Designing an antibody Fv against Staphylococcus ThiS

How does an antibody grip a surface rich in carboxylates and small polar side chains? That is the problem posed by this site on the staphylococcal sulfur carrier protein ThiS, where any group that displaces water must offer suitable interactions in return.

Target sequence: MEVFVNGEQQQFEEGTTVQDILDHFGIEAKRMAVERNAAVVKRSAWATTEVQQDDRLELLEFVGGG

Starting design: VH: QVQLQQSGTELKKPGASVKISCKATGYTFTEFIMEWIKQRPGHGLEWIGEINPSIGQTNYNENFKGKATFTANTSSNTVYMQLSSLTSEDSAVYYCARQFYSRRIDYWGQGTLVTVSA VL: DIVMTQSQKFMSTSVGDRVSVTCKASQNVDVYLAWYQEKPGQSPKTLIYSAIVRFSGVPDRFTGSASGTDFTLTITNVQSEDLAEYFCQQYNDLPLTFGGGTKLEIK

Backbone model:
């Protein structure tokens, strides 16, 4: 399954969630916002939101609060 | 399709060791961590630990440190668990299971019965 | 370690019934909870992950739910092939820990 993460093509198995992608990249949830196809995915939904073929994810880091 | 094929039944005497194999097919072996789980009647399921087959990094439940040792062979897509100094408490069914990216298990091996008796 | 408690070790039901298997975590595990089915003579099979999400190929008569640290697997329209032991498992913290299991018998 092909998904775009911050504009780069990535390969994931079917059933991959937003949380799975963050864990794959070793990204800490406290400092991140996620958009899927230009819509915000709430943090409470990351572990239950399965991504689909050709989805575009933007992983956005909060810089103000270091 | 993901498949985990484990080695067959083992009959061992106390004090011996045993090495169980788990061969993976249907996916990219080095992308996923492999879990090991013990099932014994009256004790339910116990997590033994895990191995990242790409780098050989292991993580053991404290209760199994010194008992279990994991290795991986990326040429054969196989992980191994060795159990040392066997006692009757090591008699159990042992499973390998694939961890999907976030520590959740998606596929289980068929299990390997180990029986330890004098 | 997080203790997972399945208070009912055995449950009995009939084909067509609705049954609920419960599981309680000793502390918050968020949604990081899975349910497994182990049929006689077979290895465990994943039913539910993230507390509520059905694994691929699992019939929709299996439903997961959560309220705080209380988790429930509900089986509606029970079928004879649902004869199994059901385990919950948390994956919020290491070590991974399992419930003691609930054996479902079908009359």
């Amino acid at each position: 399954m092909e998904v775009f993460v911050n504009g780069e093509q990535q390969q994931f198995e079917e059933g991959t969630t937003v949380q799975d992608i963050l864990d794959h990249f070793g990204i800490e949830a406290k400092r991140m916002a996620v958009e899927r196809n230009a819509a915000v995915v709430k943090r409470s939904a990351w572990a239950t939101t399965e991504v689909q073929q050709d989805d575009r994810l933007e992983l956005l880091e909060f810089v103000g609060g270091g | 399709q993901v498949q985990l094929q484990q080695s067959g039944t083992e009959l061992k005497k106390p004090g011996a060791s045993v090495k169980i194999s788990c061969k993976a097919t249907g996916y990219t072996f080095t992308e996923f961590i492999m879990e090991w789980i013990k099932q014994r009647p009256g004790h339910g399921l116990e997590w033994i630990g895990e191995i990242n087959p790409s780098i050989g990094q292991t993580n053991y439940n404290e209760n199994f440190k010194g008992k279990a040792t994991f290795t991986a062979n990326t040429s054969s897509n196989t992980v191994y668990m060795q159990l040392s100094s066997l006692t009757s408490e090591d008699s159990a069914v042992y499973y390998c299971a694939r961890q999907f990216y976030s520590r959740r298990i998606d596929y289980w091996g068929q299990g390997t019965l180990v029986t330890v008796s004098a | 370690d997080i203790v997972m408690t399945q208070s009912q070790k055995f449950m009995s039901t009939s084909v067509g019934d609705r049954v609920s298997v419960t599981c309680k975590a000793s502390q918050n595990v968020d949604v990081y909870l899975a349910w497994y089915q182990e049929k006689p003579g077979q290895s465990p099979k994943t039913l539910i992950y993230s507390a509520i999400v059905r694994f691929s190929g699992v019939p929709d008569r299996f439903t997961g739910s959560a309220s705080g640290t209380d988790f429930t697997l509900t089986i509606t329209n029970v079928q004879s092939e649902d004869l199994a032991e059901y385990f919950c498992q948390q994956y919020n913290d290491l070590p991974l820990t399992f419930g003691g299991g609930t054996k479902l018998e079908i009359k």

Binder residues are marked HC (heavy chain) or LC (light chain), and unmarked residues belong to the target. Numbering is sequential along each chain. Every structure and effect here comes from computational prediction, not measurement. Each mutant is compared with the template, the best design so far.

1. Problem: Can HC R104Q/LC Y49H be regarded as beneficial for predicted binding? Solution: No, it is detrimental. In the template, HC R104 in CDR-H3 forms a salt bridge with D20 and a hydrogen bond to the G15 backbone, while framework LC Y49 hydrogen-bonds to E50. The mutant cannot be placed reliably. Lost charge and shorter reach may both contribute.

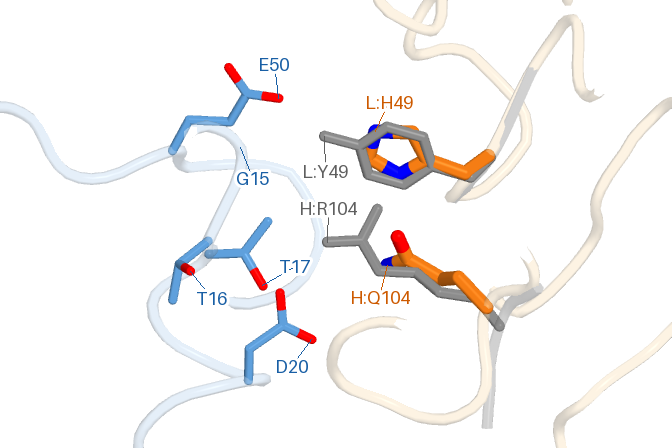
HC R104Q/LC Y49H overlaid on the template's pose near G15, D20 and E50, with old side chains gray, new ones orange and target residues blue. Throughout, dashed lines are the polar contacts of just the one model drawn; the description keeps to bonds found in a majority of the models.

2. Problem: Does HC Q57E help or harm modelled binding? Solution: Neither, really. This CDR-H2 position makes no lasting contact as either residue, so the added charge is probably too distant to matter. HC Y101 picks up a contact with H24, but the template stays.

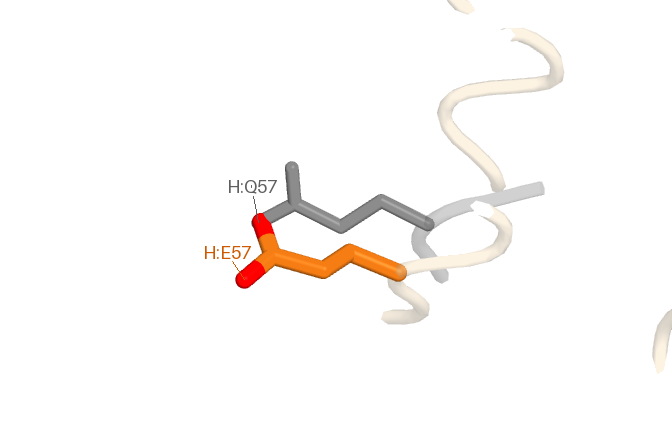
HC Q57E, with no target residue close enough to draw.

3. Problem: Is HC F32Y/HC Y101R/LC S50I predicted to be a stronger binder than the template, or a weaker one? Solution: A weaker one, with no dependable pose. In the template, HC F32 in CDR-H1 rests against E13, HC Y101 in CDR-H3 covers F12, T16 and D20, and LC S50 in CDR-L2 hydrogen-bonds to the A47 backbone. Losing the tyrosine ring or the serine hydroxyl could be costly, but no change is isolated.

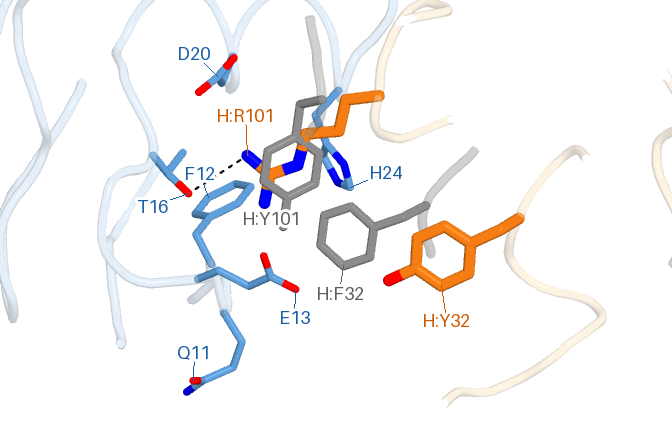
HC Y101R and HC F32Y beside F12, E13, T16 and D20.

4. Problem: Up, down or flat: where does HC R104M/LC S50W send predicted binding? Solution: Down. The binding mode becomes uncertain. Methionine cannot replace arginine's salt bridge to D20, and tryptophan puts a large ring where serine sits close against A47. Either could be responsible.

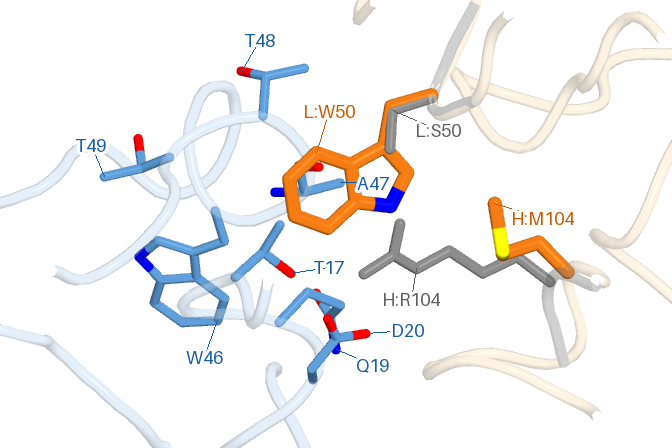
LC S50W/HC R104M overlaid on the template's pose near D20, A47 and T48.

5. Problem: Is HC Y101T/LC S50Q expected to benefit engagement of the target? Solution: No, it is detrimental, and no convincing complex emerges. Threonine is probably too short to cover F12, T16 and D20 as tyrosine does. Glutamine can donate a hydrogen bond but may be too long for serine's place beside A47.

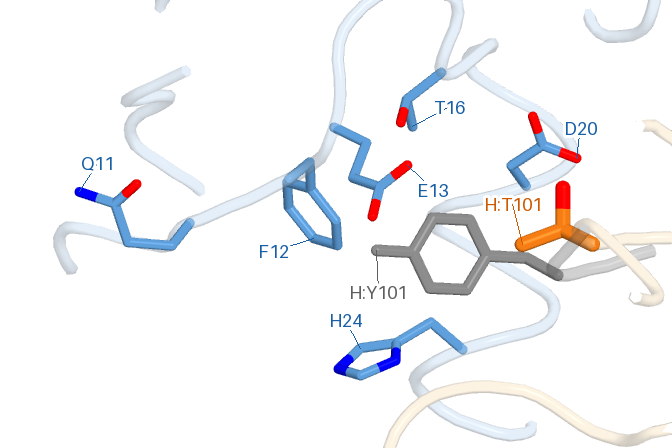
HC Y101T overlaid on the template's pose near F12, T16 and D20.

6. Problem: Does LC V53L help or harm computed binding? Solution: It helps. Valine at this CDR-L2 position meets only T48, whereas leucine also reaches E50, suggesting that its extra length fills useful space. LC V31, LC Y32 and HC Y101 gain packing against T48, Q19 and H24 respectively, while HC F32 eases away from E13. This mutant becomes the template.

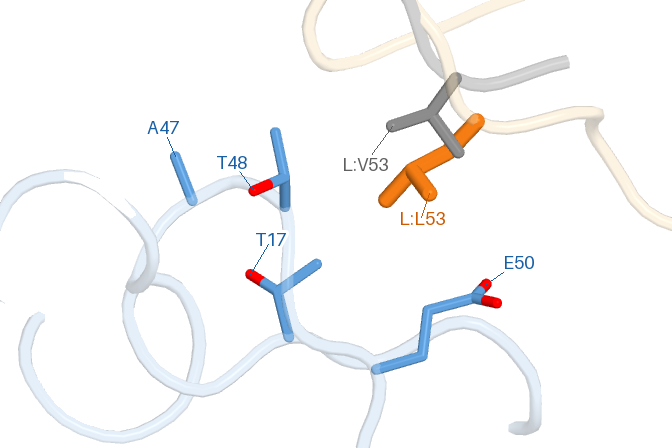
LC V53L beside A47, T48 and E50.

7. Problem: Which better describes HC E31H in the prediction, a stronger binder or a weaker one? Solution: A weaker one. The CDR-H1 glutamate only grazes H24, and histidine makes no persistent contact. So marginal a difference does not readily explain the decline.

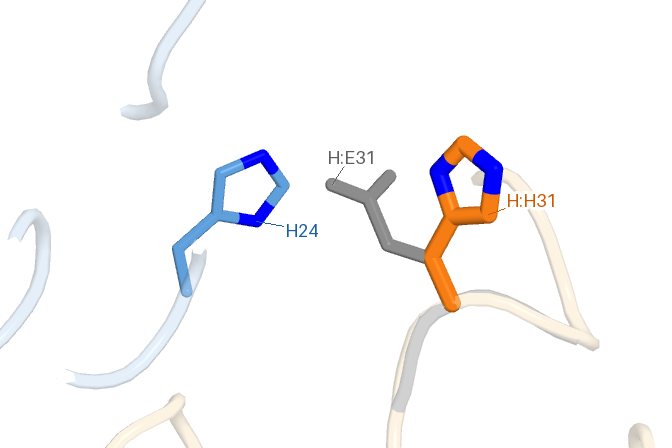
HC E31H near H24.

8. Problem: Does modelled binding go up, go down or stay flat with HC F32H/HC R98S/HC S102E? Solution: Down, sharply, leaving the pose unresolved. HC F32 only brushes E13 in the template, but in CDR-H3, HC R98 forms a salt bridge with E13 and HC S102 hydrogen-bonds to D20 and D23. Removing a positive charge while adding a carboxylate beside two aspartates plausibly causes repulsion.

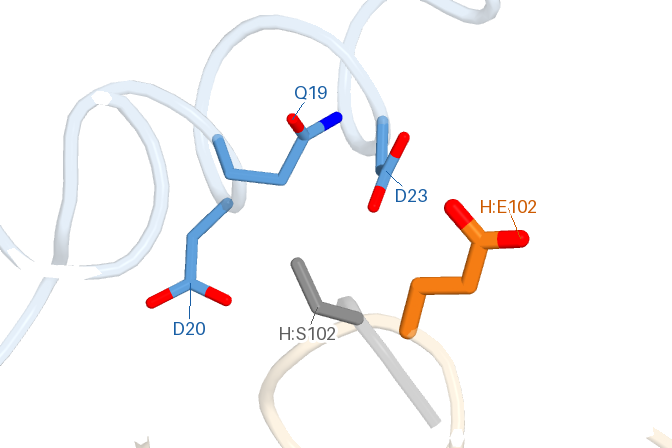
HC S102E overlaid on the template's pose near Q19, D20 and D23.

9. Problem: Can HC I33P/HC F100Y be regarded as beneficial for predicted binding? Solution: Yes, it is beneficial. HC position 33 in CDR-H1 has no regular target contact before or after. In CDR-H3, tyrosine keeps phenylalanine's packing against E13, T16 and D20 and adds hydrogen bonds to T16 and the E13 backbone. HC Y101 gains a hydrogen bond to H24, while LC Y49 loses its bond to E50. The new hydroxyl is an appealing explanation, though proline may contribute. Both changes enter the template.

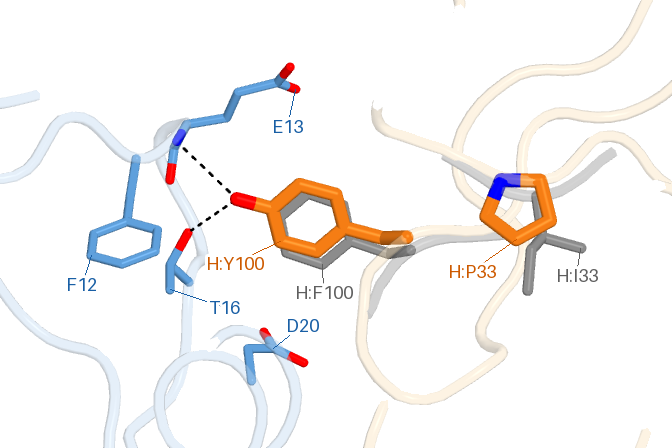
HC F100Y/HC I33P with F12, E13, T16 and D20.

10. Problem: Is LC Y49I expected to help or harm binding? Solution: It harms. The framework tyrosine now lies against G15 and hydrogen-bonds to its backbone, whereas isoleucine hardly reaches it. Glycine leaves the backbone exposed, which probably suits a flat ring with a polar tip.

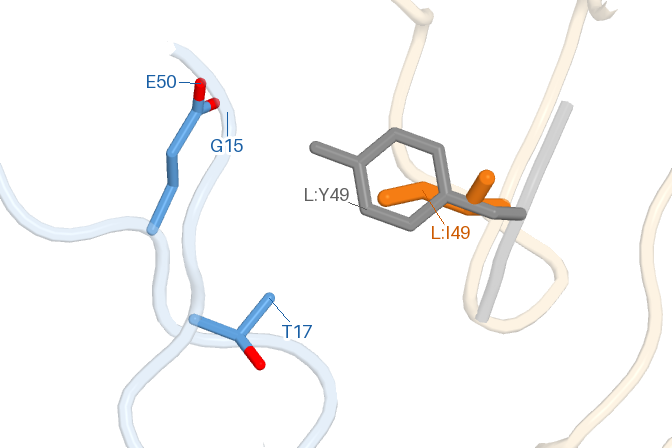
LC Y49I beside G15, T17 and E50.

11. Problem: Is HC R98N/HC Y100Q modelled as a stronger binder or a weaker one? Solution: A much weaker one, whose position on the target is unclear. Asparagine lacks the charge to pair with E13, and glutamine lacks the ring that spans E13, T16 and D20. Their separate costs are unknown.

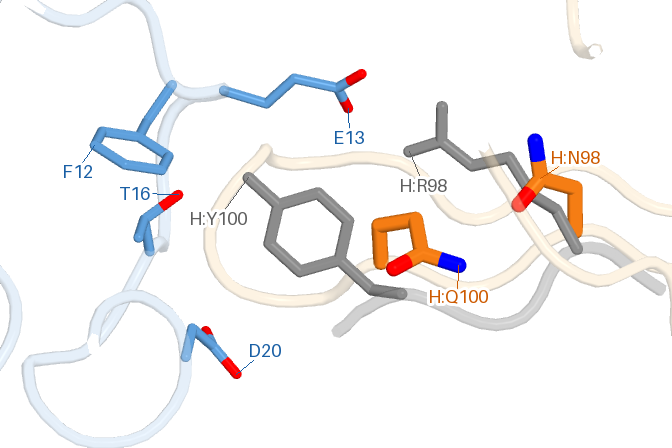
HC Y100Q/HC R98N overlaid on the template's pose near E13, T16 and D20.

12. Problem: Up, down or flat: what does HC Y100R do to predicted binding? Solution: Down, by a wide margin, and no trustworthy pose remains. Arginine might seem a natural partner for E13 and D20, but charge apparently cannot replace tyrosine's combination of ring packing and hydrogen bonds.

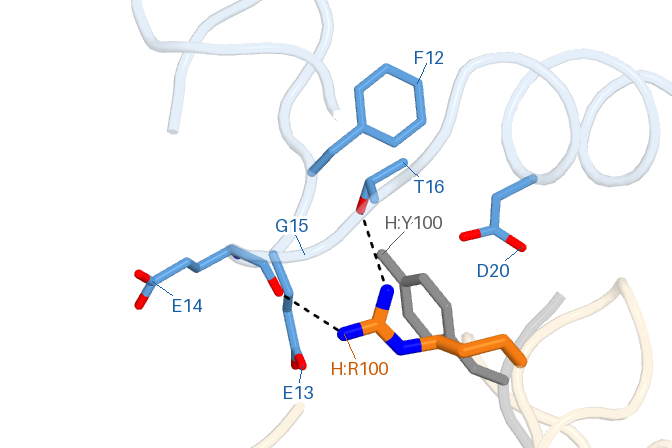
HC Y100R among E13, E14, T16 and D20.

13. Problem: Does HC F32Y/HC R104K/LC L53I benefit computed binding? Solution: No, it is strongly detrimental. HC Y32 still only skims E13, LC I53 still meets T48 and E50, and HC Y101 gains contact with D23. HC K104 keeps the D20 salt bridge but loses the hydrogen bond to G15. These modest shifts do not account for so large a fall.

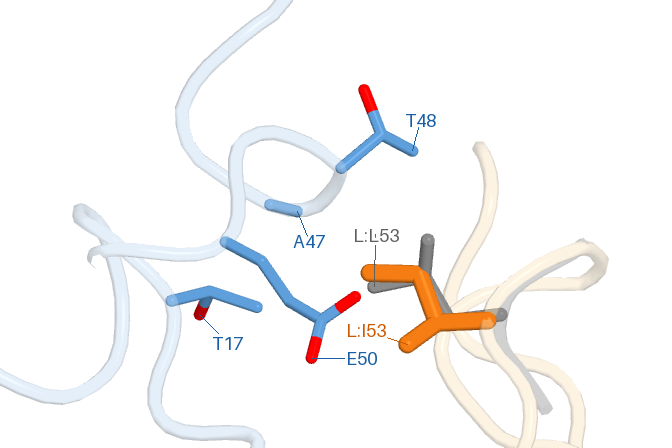
LC L53I beside A47, T48 and E50.

14. Problem: Does HC S102G/LC Y32F/LC D93S help or harm predicted binding? Solution: It helps. Glycine gives up serine's hydrogen bonds to D20 and D23, but neighboring HC R103 now lies against Q19 and D23 and forms a salt bridge with the latter. HC Y101 also meets D23, though its hydrogen bond to H24 is lost, as is that of HC R104 to G15. LC F32 in CDR-L1 keeps the packing against Q19 and A47, and LC position 93 in CDR-L3 stays out of contact. Glycine may let CDR-H3 settle differently, and removing an aspartate may suit an acidic target, but neither effect is isolated. All three changes join the template.

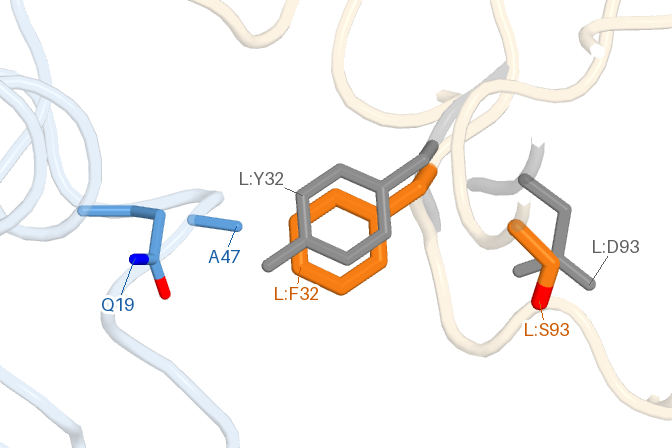
LC Y32F/LC D93S with Q19 and A47.

15. Problem: Is HC Y100R/LC F32Y/LC L53I a stronger or a weaker binder in the model? Solution: A far weaker one. HC R100 forms a salt bridge with E13 and hydrogen bonds to T16 and the E14 backbone, but the ring's packing is gone. LC Y32 adds a hydrogen bond to Q19, LC I53 loses E50, and HC R103 loses its packing against Q19 and D23. The new polar bonds seem not to compensate, consistent with mutant 12.

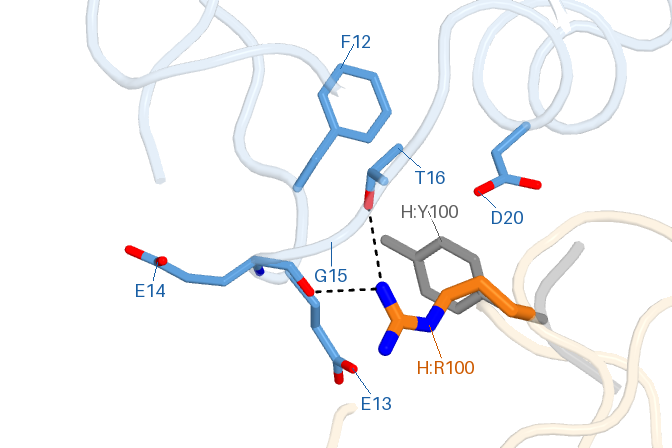
HC Y100R beside E13, E14, T16 and D20.

16. Problem: Is expected binding up, down or flat for HC Y100H/HC R103K? Solution: Down, steeply. Histidine keeps the hydrogen bond to T16 and contact with D20 but no longer engages E13. Lysine holds neither Q19 nor D23, despite sharing arginine's charge, and LC Y49 loses its packing against G15. Both the smaller ring and the missing guanidinium group may matter.

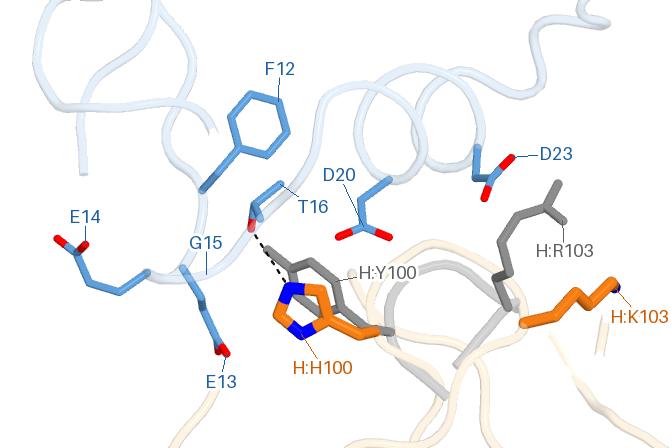
HC Y100H/HC R103K near E13, T16, D20 and D23.

17. Problem: Can LC S50M be considered beneficial for modelled binding? Solution: No, it is highly detrimental, and the Fv has no credible placement. Methionine cannot reproduce serine's hydrogen bond to the A47 backbone. Mutants carrying isoleucine, tryptophan or glutamine here also lose their pose, suggesting a tight space suited to a small polar side chain.

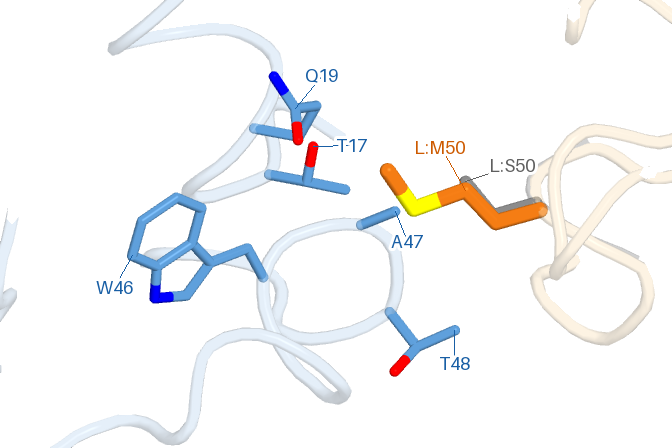
LC S50M overlaid on the template's pose near W46, A47 and T48.

18. Problem: Does HC Y100F help or harm predicted binding? Solution: It harms, severely. The ring still covers E13, T16 and D20, but its hydrogen bonds to T16 and the E13 backbone disappear. Nearby contacts shift, with HC R103 leaving Q19 and HC R104 regaining G15. This change isolates the hydroxyl, supporting the inference that it explains much of the gain in mutant 9.

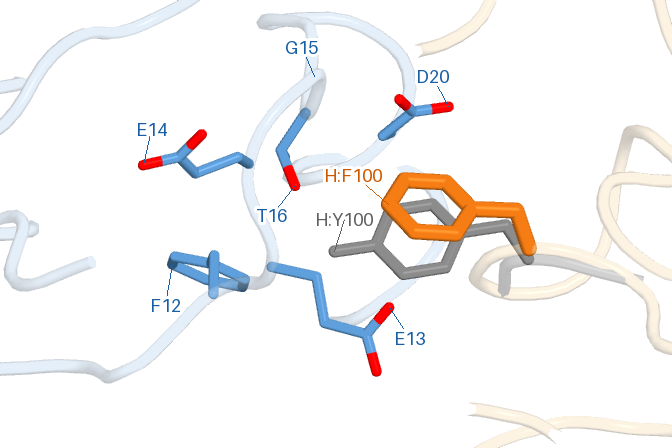
HC Y100F beside E13, T16 and D20.

The best design is mutant 14, which carries HC I33P/F100Y/S102G and LC Y32F/V53L/D93S. It is predicted to bind far better than the starting design, and its interface is modelled with confidence.

Final design: VH: QVQLQQSGTELKKPGASVKISCKATGYTFTEFPMEWIKQRPGHGLEWIGEINPSIGQTNYNENFKGKATFTANTSSNTVYMQLSSLTSEDSAVYYCARQYYGRRIDYWGQGTLVTVSA VL: DIVMTQSQKFMSTSVGDRVSVTCKASQNVDVFLAWYQEKPGQSPKTLIYSAILRFSGVPDRFTGSASGTDFTLTITNVQSEDLAEYFCQQYNSLPLTFGGGTKLEIK

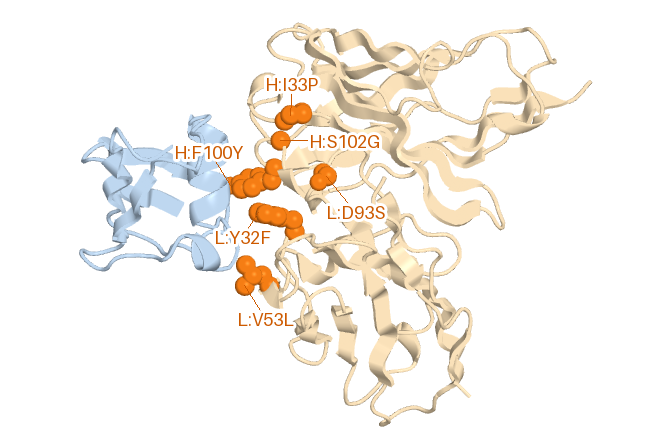
The final complex, with the target pale blue, the binder pale orange and side chains that differ from the start as orange spheres.

What does this target want? The predictions favor a CDR-H3 that combines aromatic packing with well-placed positive charge. HC position 100 needs tyrosine, with its ring across E13, T16 and D20 and a hydroxyl for hydrogen bonding. HC Y101 covers F12, D20, D23 and H24, while HC R98, HC R103 and HC R104 pair with E13, D23 and D20 respectively. The support for these four residues, and for glycine at HC position 102, comes from combined changes and is less direct.

On the light chain, the predictions favor LC Y49 against G15 and E50, a small LC S50 bonded to the A47 backbone, and leucine at LC position 53 reaching T48 and E50. LC V31, LC F32 and LC I52 complete the nonpolar contact around Q19, A47 and T48. They argue against enlarging LC S50, replacing HC Y100 or LC Y49, placing a carboxylate beside D20 and D23, or assuming that lysine can stand in for arginine.